# Shaping a nanobody to a bAvd-like domain

A tyrosine stands at the end of a helix, its broad ring offering a binder somewhere to rest. Earlier in that helix, acidic side chains alternate with leucines and glutamines. This is our site on a bAvd-like domain-containing protein from Desulfobacterales.

Target sequence: MTLQTGDIHALTRVYDLLLWIIPVLEKYPKTQKFLLADRIETGLLDIQDLLLQAVYTKQKLQALHQSNMRLEQIRFLIRLSKDLRFLGLKQYEHASGRVDEIGREIGGWIRHCRGRETQ

Starting nanobody: DVQLVESGGGLVQPGGSLRLSCAASGRTFSNDPTGWFRQAPGKEREFVVAILRTGTTFDAVSLEGRFTISRDNAKNTVYLQINSLRPEDTAVYYCASARIIPVDGILTPEGFDYWGQGTLVTVSS

In silico complex, binder last:
Amino acid sequence: MTLQTGDIHALTRVYDLLLWIIPVLEKYPKTQKFLLADRIETGLLDIQDLLLQAVYTKQKLQALHQSNMRLEQIRFLIRLSKDLRFLGLKQYEHASGRVDEIGREIGGWIRHCRGRETQ
Amino acid sequence: DVQLVESGGGLVQPGGSLRLSCAASGRTFSNDPTGWFRQAPGKEREFVVAILRTGTTFDAVSLEGRFTISRDNAKNTVYLQINSLRPEDTAVYYCASARIIPVDGILTPEGFDYWGQGTLVTVSS
């Protein structure tokens, strides 16, 4: 299996977000680590897994659509983190922007895969 | 704070089978990607097989499906089943794990953060 440019971009964005957000999540109040921080971290790790599946298996669209669903859950949890004041405004804007970038990359990947299937 | 210990290596006849184990201690394994690599004398460490968080597996095509990875989360252990052993399979076998895998990292040693010390498999010629 050979990585394509779109595959590399989506995986890179998820990897970079994970490196940045894991230390931030570790600073959440202990009472919320298991309910909110863990769900954000686990969701992003699941997206990494699904994108790797999309690279290395033939069922790319299924994995990519599941990635999108997980990403929307992550977007909601990040907004909740800001509303509960576990993230500062700058941290929220940064995380939200990275989620948007990941979504654009996954969306482009889905359109690429659909173009190939309809041909 | 993650330790990986391989076991199960030894001397085996061509055509035989072995099962290697990779036991983890610390705060990992039920969710972390885990891979097996091997290093033959005078060669670089090469990818054998990996298992992802969700159980998806990948193997090196050159190994012709003779290498199978599995995971037992209750025992915090990952296994490598090696079948139809050949003399060229002689190598030190390493398990490795990481929570975050960089792009292309699942197939390369650089993608993994924690490594065992290895277990030697010798296939008689």

Every structure here is computed, and every binding outcome is inferred from those models rather than measured. Numbering runs sequentially along each chain, without an antibody scheme.

At the start, the nanobody's CDR2 loop lies along the target's Asp46, Asp49 and Gln53, while CDR3 reaches Tyr15, Glu41 and Gln48. Both loops touch that tyrosine, Tyr56. Each step makes substitutions in the nanobody and is compared with the best design so far, which changes only when a step improves on it.

## Step 1: Arg53Tyr and Ile101Asn

Q: What happens with tyrosine in place of Arg53 and asparagine in place of Ile101?

A: The pair is predicted to weaken binding sharply, and the model cannot place the nanobody reliably. Arg53 normally forms a salt bridge with the target's Asp46, while Ile101 makes a backbone hydrogen bond with its Gln48. Losing a charge or a greasy side chain could each be responsible.

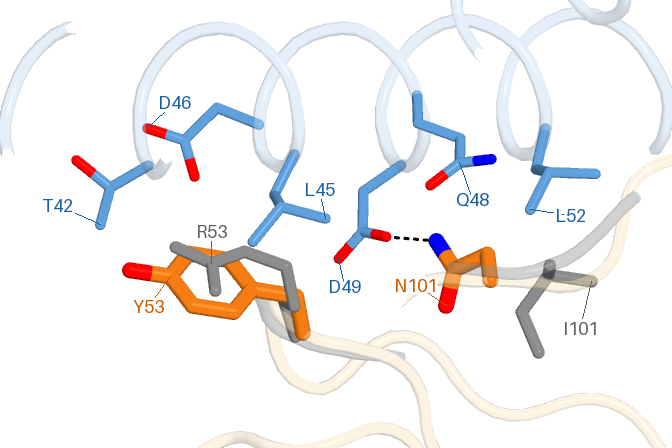
Positions 53 and 101, with old side chains gray, new ones orange, and target residues, including Asp46 and Gln48, blue. Each close-up shows one of several predicted models, with close polar atoms joined by dashes; the discussion ignores those that don't recur across predictions.

## Step 2: Ile100Leu and Ile106Tyr

Q: How about leucine in place of Ile100 and tyrosine in place of Ile106?

A: Predicted binding weakens, again without a dependable pose. Ile100 nestles among the target's Tyr15, Leu18 and Ile22, and Ile106 leans on its Tyr56. Shape may matter at either hydrophobic patch.

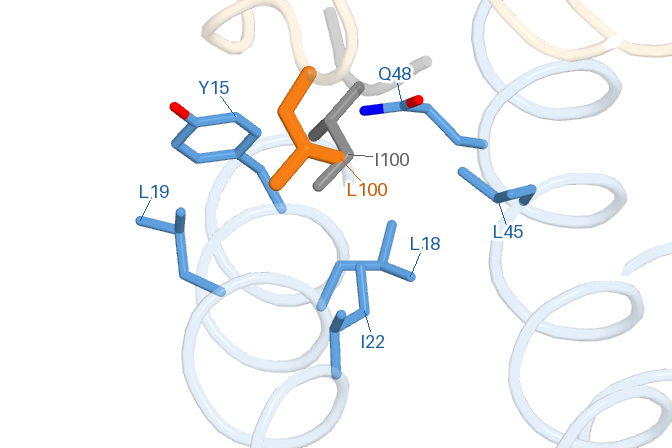
Leucine in place of Ile100, near the target's Tyr15, Leu18 and Ile22.

## Step 3: Leu52Tyr and Arg99His

Q: What of tyrosine in place of Leu52 and histidine in place of Arg99?

A: Together they are predicted to weaken binding. The new tyrosine still touches the target's own Leu52 but leaves Asp49. Histidine, shorter and mostly neutral, reduces the salt bridge with the target's Glu41 to a hydrogen bond and loses Leu45 and Gln48. Either could contribute.

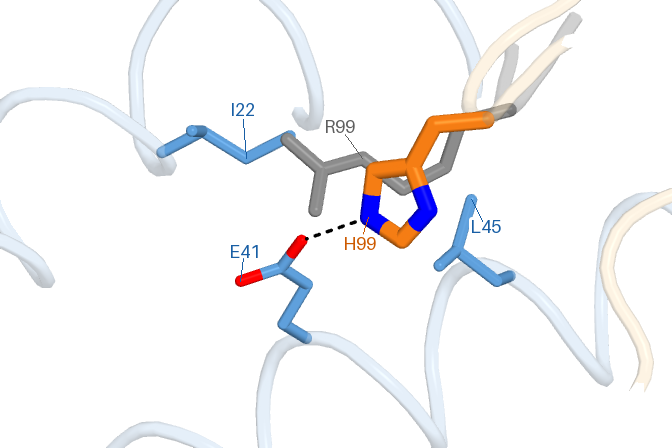
Histidine in place of Arg99, by the target's Glu41 and Leu45.

## Step 4: Ile106Pro

Q: What does proline in place of Ile106 do?

A: It is predicted to weaken binding. Isoleucine rests against the target's Tyr56, whereas proline makes no lasting contact. Its compact ring seems to fall short in this setting.

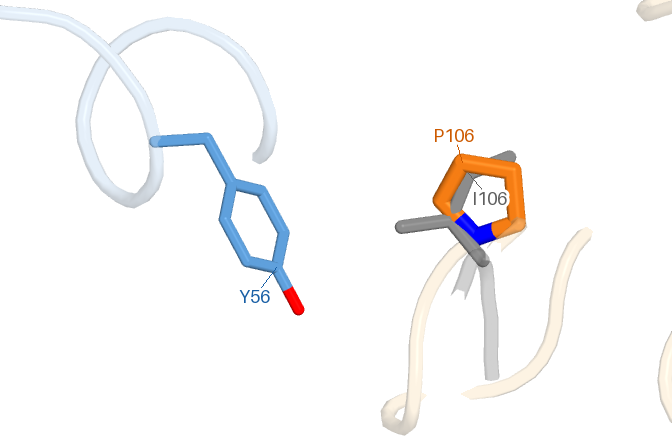
Proline in place of Ile106, with the target's Tyr56.

## Step 5: Thr54Arg and Pro102Arg

Q: And arginine in place of both Thr54 and Pro102?

A: This is predicted to strengthen binding, and both are carried forward. Thr54 hydrogen-bonds to the target's Asp49 and Gln53. Arg54 holds Asp49 through a backbone hydrogen bond, lies along Leu50 and reaches Gln66, despite the nearby positive charge of the target's Arg70. Arg102 keeps proline's contact with the target's Tyr15 and adds a hydrogen bond. Longer reach may help at either position.

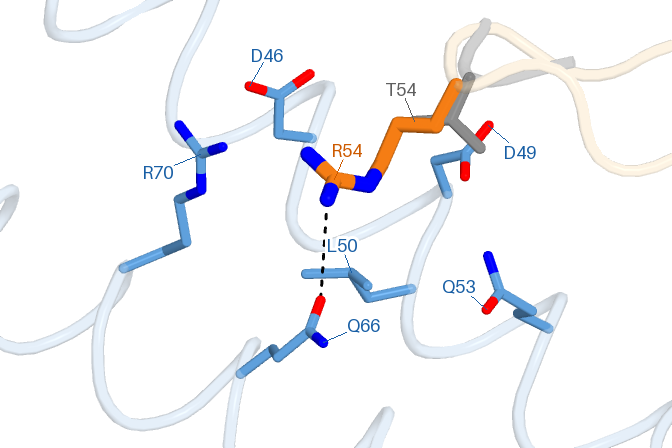
Arginine in place of Thr54, among the target's Asp49, Leu50, Gln66 and Arg70.

## Step 6: Arg54Tyr

Q: How does tyrosine in place of Arg54 fare?

A: Modelled binding weakens. Tyrosine hydrogen-bonds to the target's Asp46 but gives up Asp49, Leu50 and Gln66, and the nanobody's Arg53 loses its salt bridge. A stiff ring apparently cannot follow arginine's path.

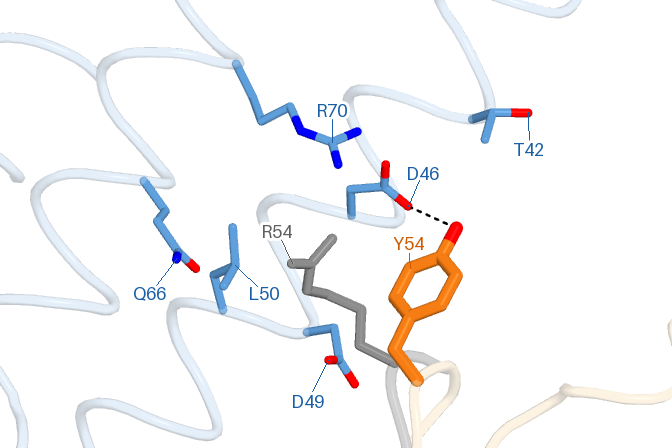
Tyrosine in place of Arg54, near the target's Asp46 and Asp49.

## Step 7: Arg54His and Arg99Asn

Q: What follows from histidine in place of Arg54 and asparagine in place of Arg99?

A: The pair is predicted to weaken binding greatly. His54 keeps the target's Asp49 and Leu50 but misses Gln66, and Asn99 keeps Leu45 but loses the Glu41 salt bridge. Removing positive charge opposite an acidic surface is a plausible cause.

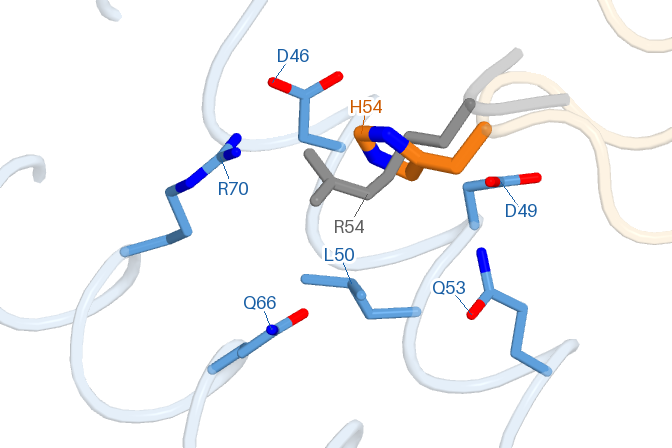
Histidine in place of Arg54, by the target's Asp46, Asp49 and Leu50.

## Step 8: Phe29Arg and Thr56Val

Q: What about arginine in place of Phe29, in CDR1, and valine in place of Thr56?

A: Predicted binding stays about level, so neither is kept. Phe29 has no regular target contact, while Arg29 forms salt bridges with Asp38 and Glu41 and a hydrogen bond with Thr42. Valine still touches the target's Gln53 but cannot hydrogen-bond to it. The nanobody's Arg53 also loses its salt bridge.

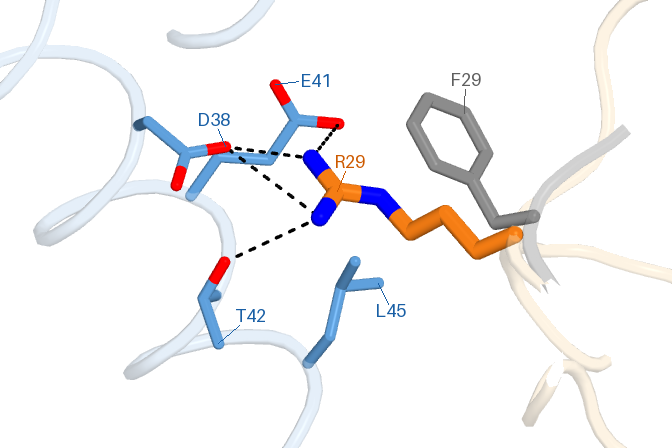
Arginine in place of Phe29, with the target's Asp38, Glu41 and Thr42.

## Step 9: Phe58Glu and Arg102Tyr

Q: What comes of glutamate in place of Phe58 and tyrosine in place of Arg102?

A: Binding is predicted to weaken severely, and the pose becomes uncertain. Phe58 covers the target's Gln53, Tyr56 and Thr57, a job that probably suits a small charged group poorly. A ring at 102 might also disturb the contact with the target's Tyr15.

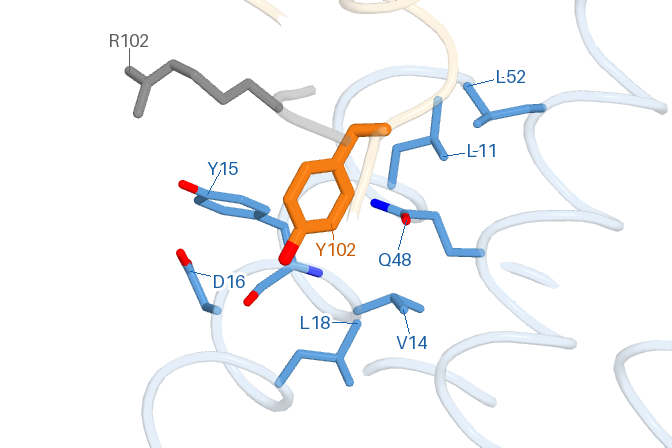
Tyrosine in place of Arg102, laid onto the earlier pose near the target's Tyr15.

## Step 10: Ile106Tyr and Leu107Phe

Q: How do tyrosine in place of Ile106 and phenylalanine in place of Leu107 perform?

A: They are predicted to weaken binding. Tyr106 trades the target's Tyr56 for Leu3, Leu11 and Leu52, while Phe107 keeps Tyr56 and adds Met1. Meanwhile the nanobody's Arg54 swaps Gln66 for a salt bridge with Asp46. The added bulk may unsettle the fit.

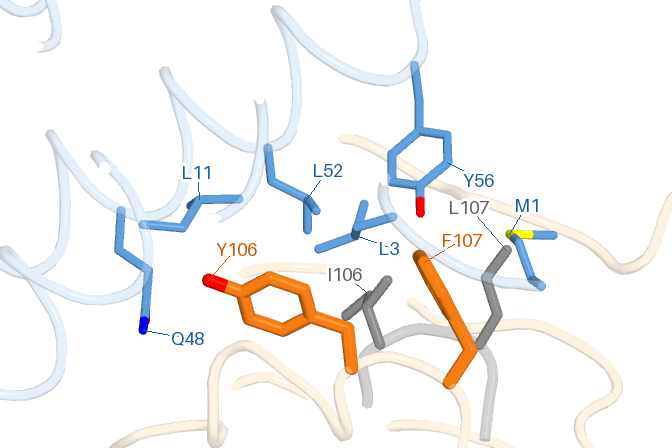
Tyrosine and phenylalanine in place of Ile106 and Leu107, near the target's Leu52 and Tyr56.

## Step 11: Phe29Arg

Q: What does arginine in place of Phe29 do alone?

A: The prediction is essentially unchanged. Salt bridges to the target's Asp38 and Glu41 return, but the nanobody's Arg53 lets go of Asp46 and its Val103 leaves Tyr15. Gains and losses may cancel.

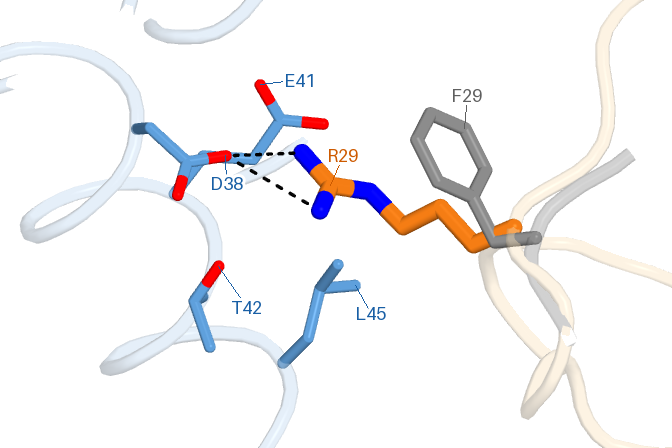
Arginine in place of Phe29, beside the target's Asp38 and Glu41.

## Step 12: Arg54Phe

Q: And phenylalanine in place of Arg54?

A: It is predicted to weaken binding. The ring keeps the target's Asp49 and Leu50 and adds Asp46, but cannot hydrogen-bond to Gln66. Escaping the like charge of the target's Arg70 apparently does not compensate.

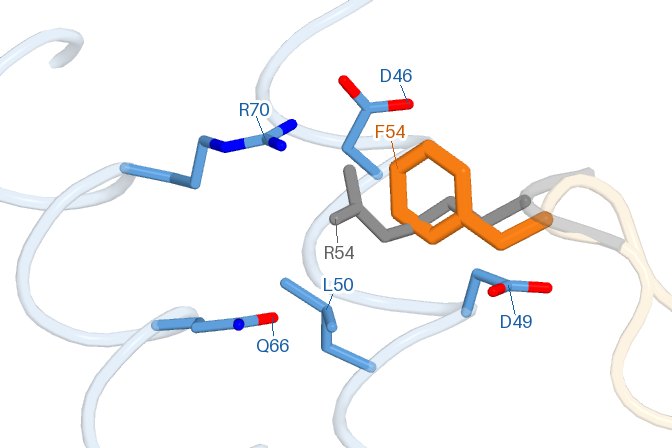
Phenylalanine in place of Arg54, among the target's Asp46, Asp49 and Leu50.

## Step 13: Thr56Val and Leu107Lys

Q: What happens with valine in place of Thr56 and lysine in place of Leu107?

A: Predicted binding strengthens, and both join the best design so far. Valine touches the target's Gln53 without threonine's hydrogen bond, and lysine, like leucine, lies against Tyr56. The nanobody's Leu52 gains Gln53 and its Val103 regains Thr12, though Arg53 loses its salt bridge. These small shifts do not clearly explain the gain.

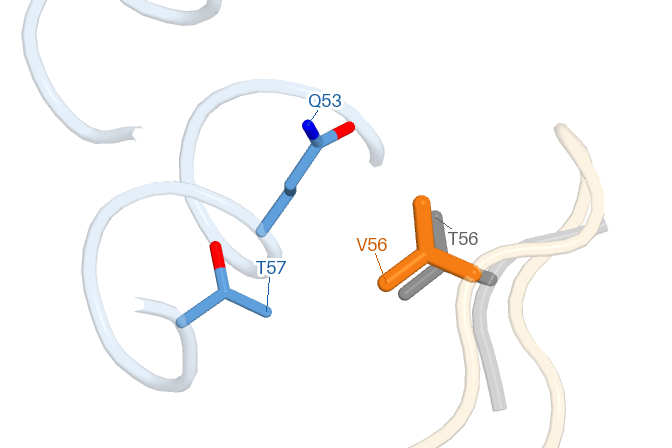
Valine in place of Thr56, by the target's Gln53 and Thr57.

## Step 14: Arg54His and Arg102Trp

Q: What of histidine in place of Arg54 and tryptophan in place of Arg102?

A: A steep weakening is predicted, with no trustworthy pose. Rings replace the flexible, charged side chains that meet the target's Gln66 and Tyr15. Their separate effects are unknown.

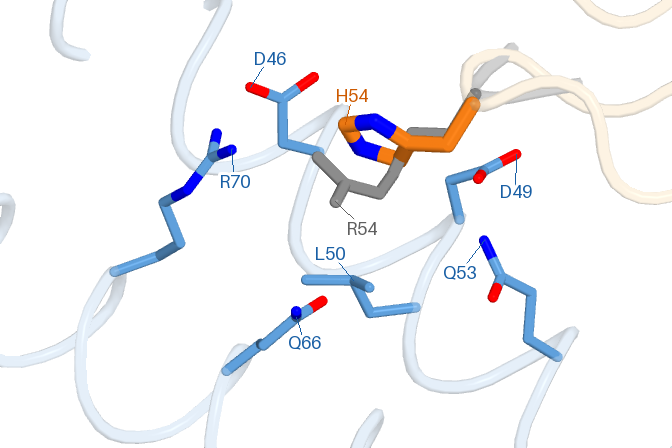
Histidine in place of Arg54, with the target's Asp49 and Gln66.

## Step 15: Ile106Lys

Q: How does lysine in place of Ile106 fare?

A: It is predicted to weaken binding drastically. Lysine abandons the target's Tyr56 and only grazes Ile8. The nanobody shifts, its Phe47 taking over Tyr56 and its Arg54 losing the backbone bond to Asp49. This hydrophobic spot probably resists a charge.

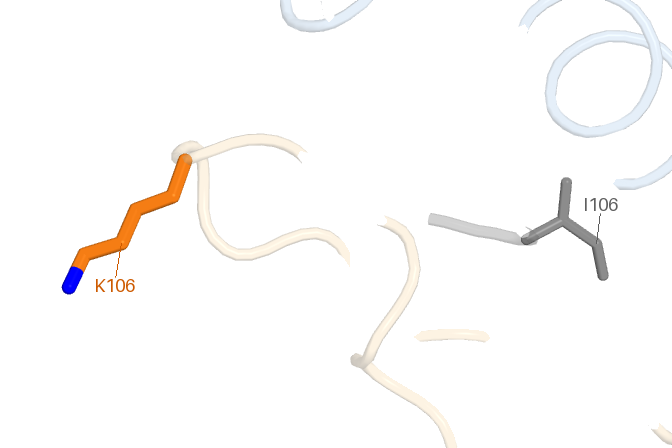
Lysine in place of Ile106, with the old binder laid onto the new pose and no target residue close enough to draw.

## Step 16: Leu52Ile and Val56Pro

Q: What about isoleucine in place of Leu52 and proline in place of Val56?

A: Modelled binding weakens a great deal. Isoleucine loses the target's Leu52, while proline keeps Gln53. The nanobody's Arg54 and Arg102 part from Gln66 and Tyr15, respectively. Altered branching or a stiffer backbone could be distorting CDR2.

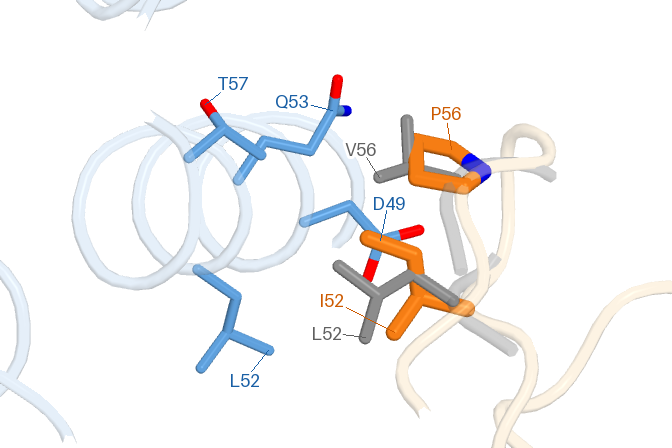
Isoleucine and proline in place of Leu52 and Val56, near the target's Leu52 and Gln53.

## Step 17: Val56Phe and Ile106Leu

Q: And phenylalanine in place of Val56, with leucine in place of Ile106?

A: Predicted binding hardly moves, and neither is kept. Phe56 extends from the target's Gln53 to Thr57, and Leu106 preserves the Tyr56 contact. Both positions seem to tolerate these nonpolar swaps.

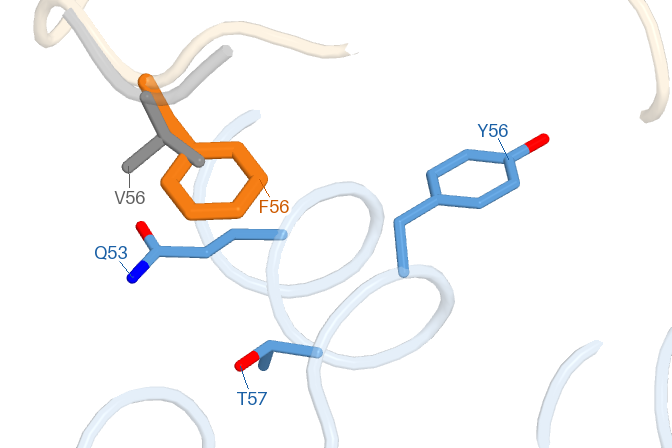
Phenylalanine in place of Val56, against the target's Gln53 and Thr57.

## Step 18: Ile106Pro

Q: What does proline in place of Ile106 do in the current design?

A: This time it is predicted to strengthen binding, and it is kept. Proline now touches the target's Tyr56 and Leu52. The nanobody's Arg53 regains its Asp46 salt bridge, and Arg54 adds a hydrogen bond to Gln53. Substitutions adopted since step 4, perhaps neighbouring Lys107, may position the loop so that proline fits.

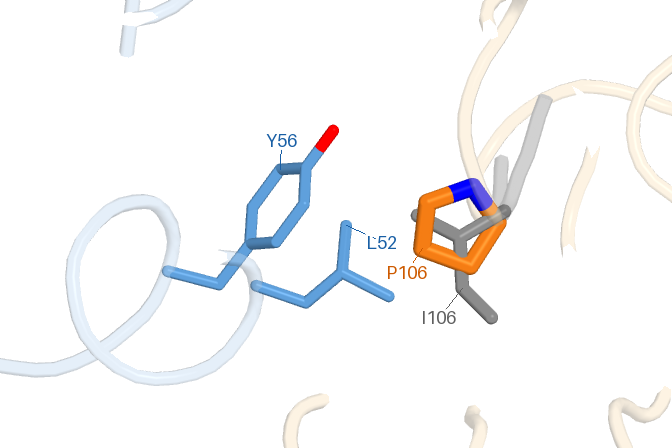
Proline in place of Ile106, against the target's Leu52 and Tyr56.

## What this target wants

The best design overall carries Arg54, Val56, Arg102, Pro106 and Lys107. It is predicted to bind far more strongly than the start, with a confidently modelled interface.

Final nanobody: DVQLVESGGGLVQPGGSLRLSCAASGRTFSNDPTGWFRQAPGKEREFVVAILRRGVTFDAVSLEGRFTISRDNAKNTVYLQINSLRPEDTAVYYCASARIIRVDGPKTPEGFDYWGQGTLVTVSS

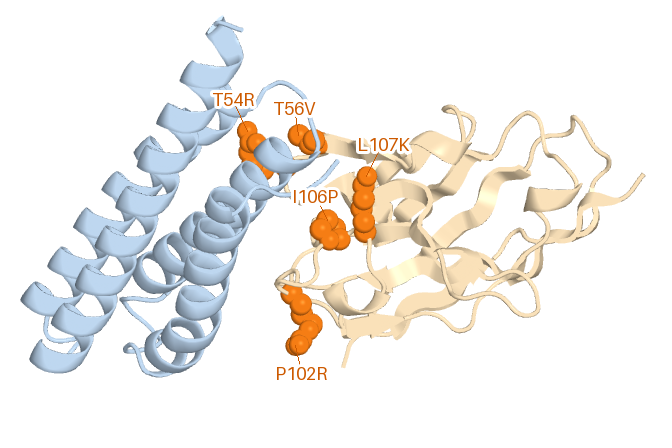
The final complex, target pale blue and binder pale orange, with side chains that differ from the start as orange spheres.

The predictions favor long, positive side chains along the target's acidic helix. The clearest case is the nanobody's Arg54, which spans Asp49, Leu50 and Gln66. Arg53 and Arg99 face the target's Asp46 and Glu41, and Arg102 meets Tyr15, though these were only changed in pairs.

Elsewhere, the models favor closely fitting nonpolar residues: the nanobody's Ile100 and Val103 at Tyr15, its Leu52 and Ile101 at the target's Leu52, and Phe58 at Tyr56. Position 106 suits a compact nonpolar side chain, with proline favored only in the later design.

The predictions argue against rings at 54, lysine at 106 and, less certainly, aromatics at 102 or 106. Extra salt bridges from position 29 bring no predicted gain, so a new contact is best judged alongside what the rest of the interface gives up.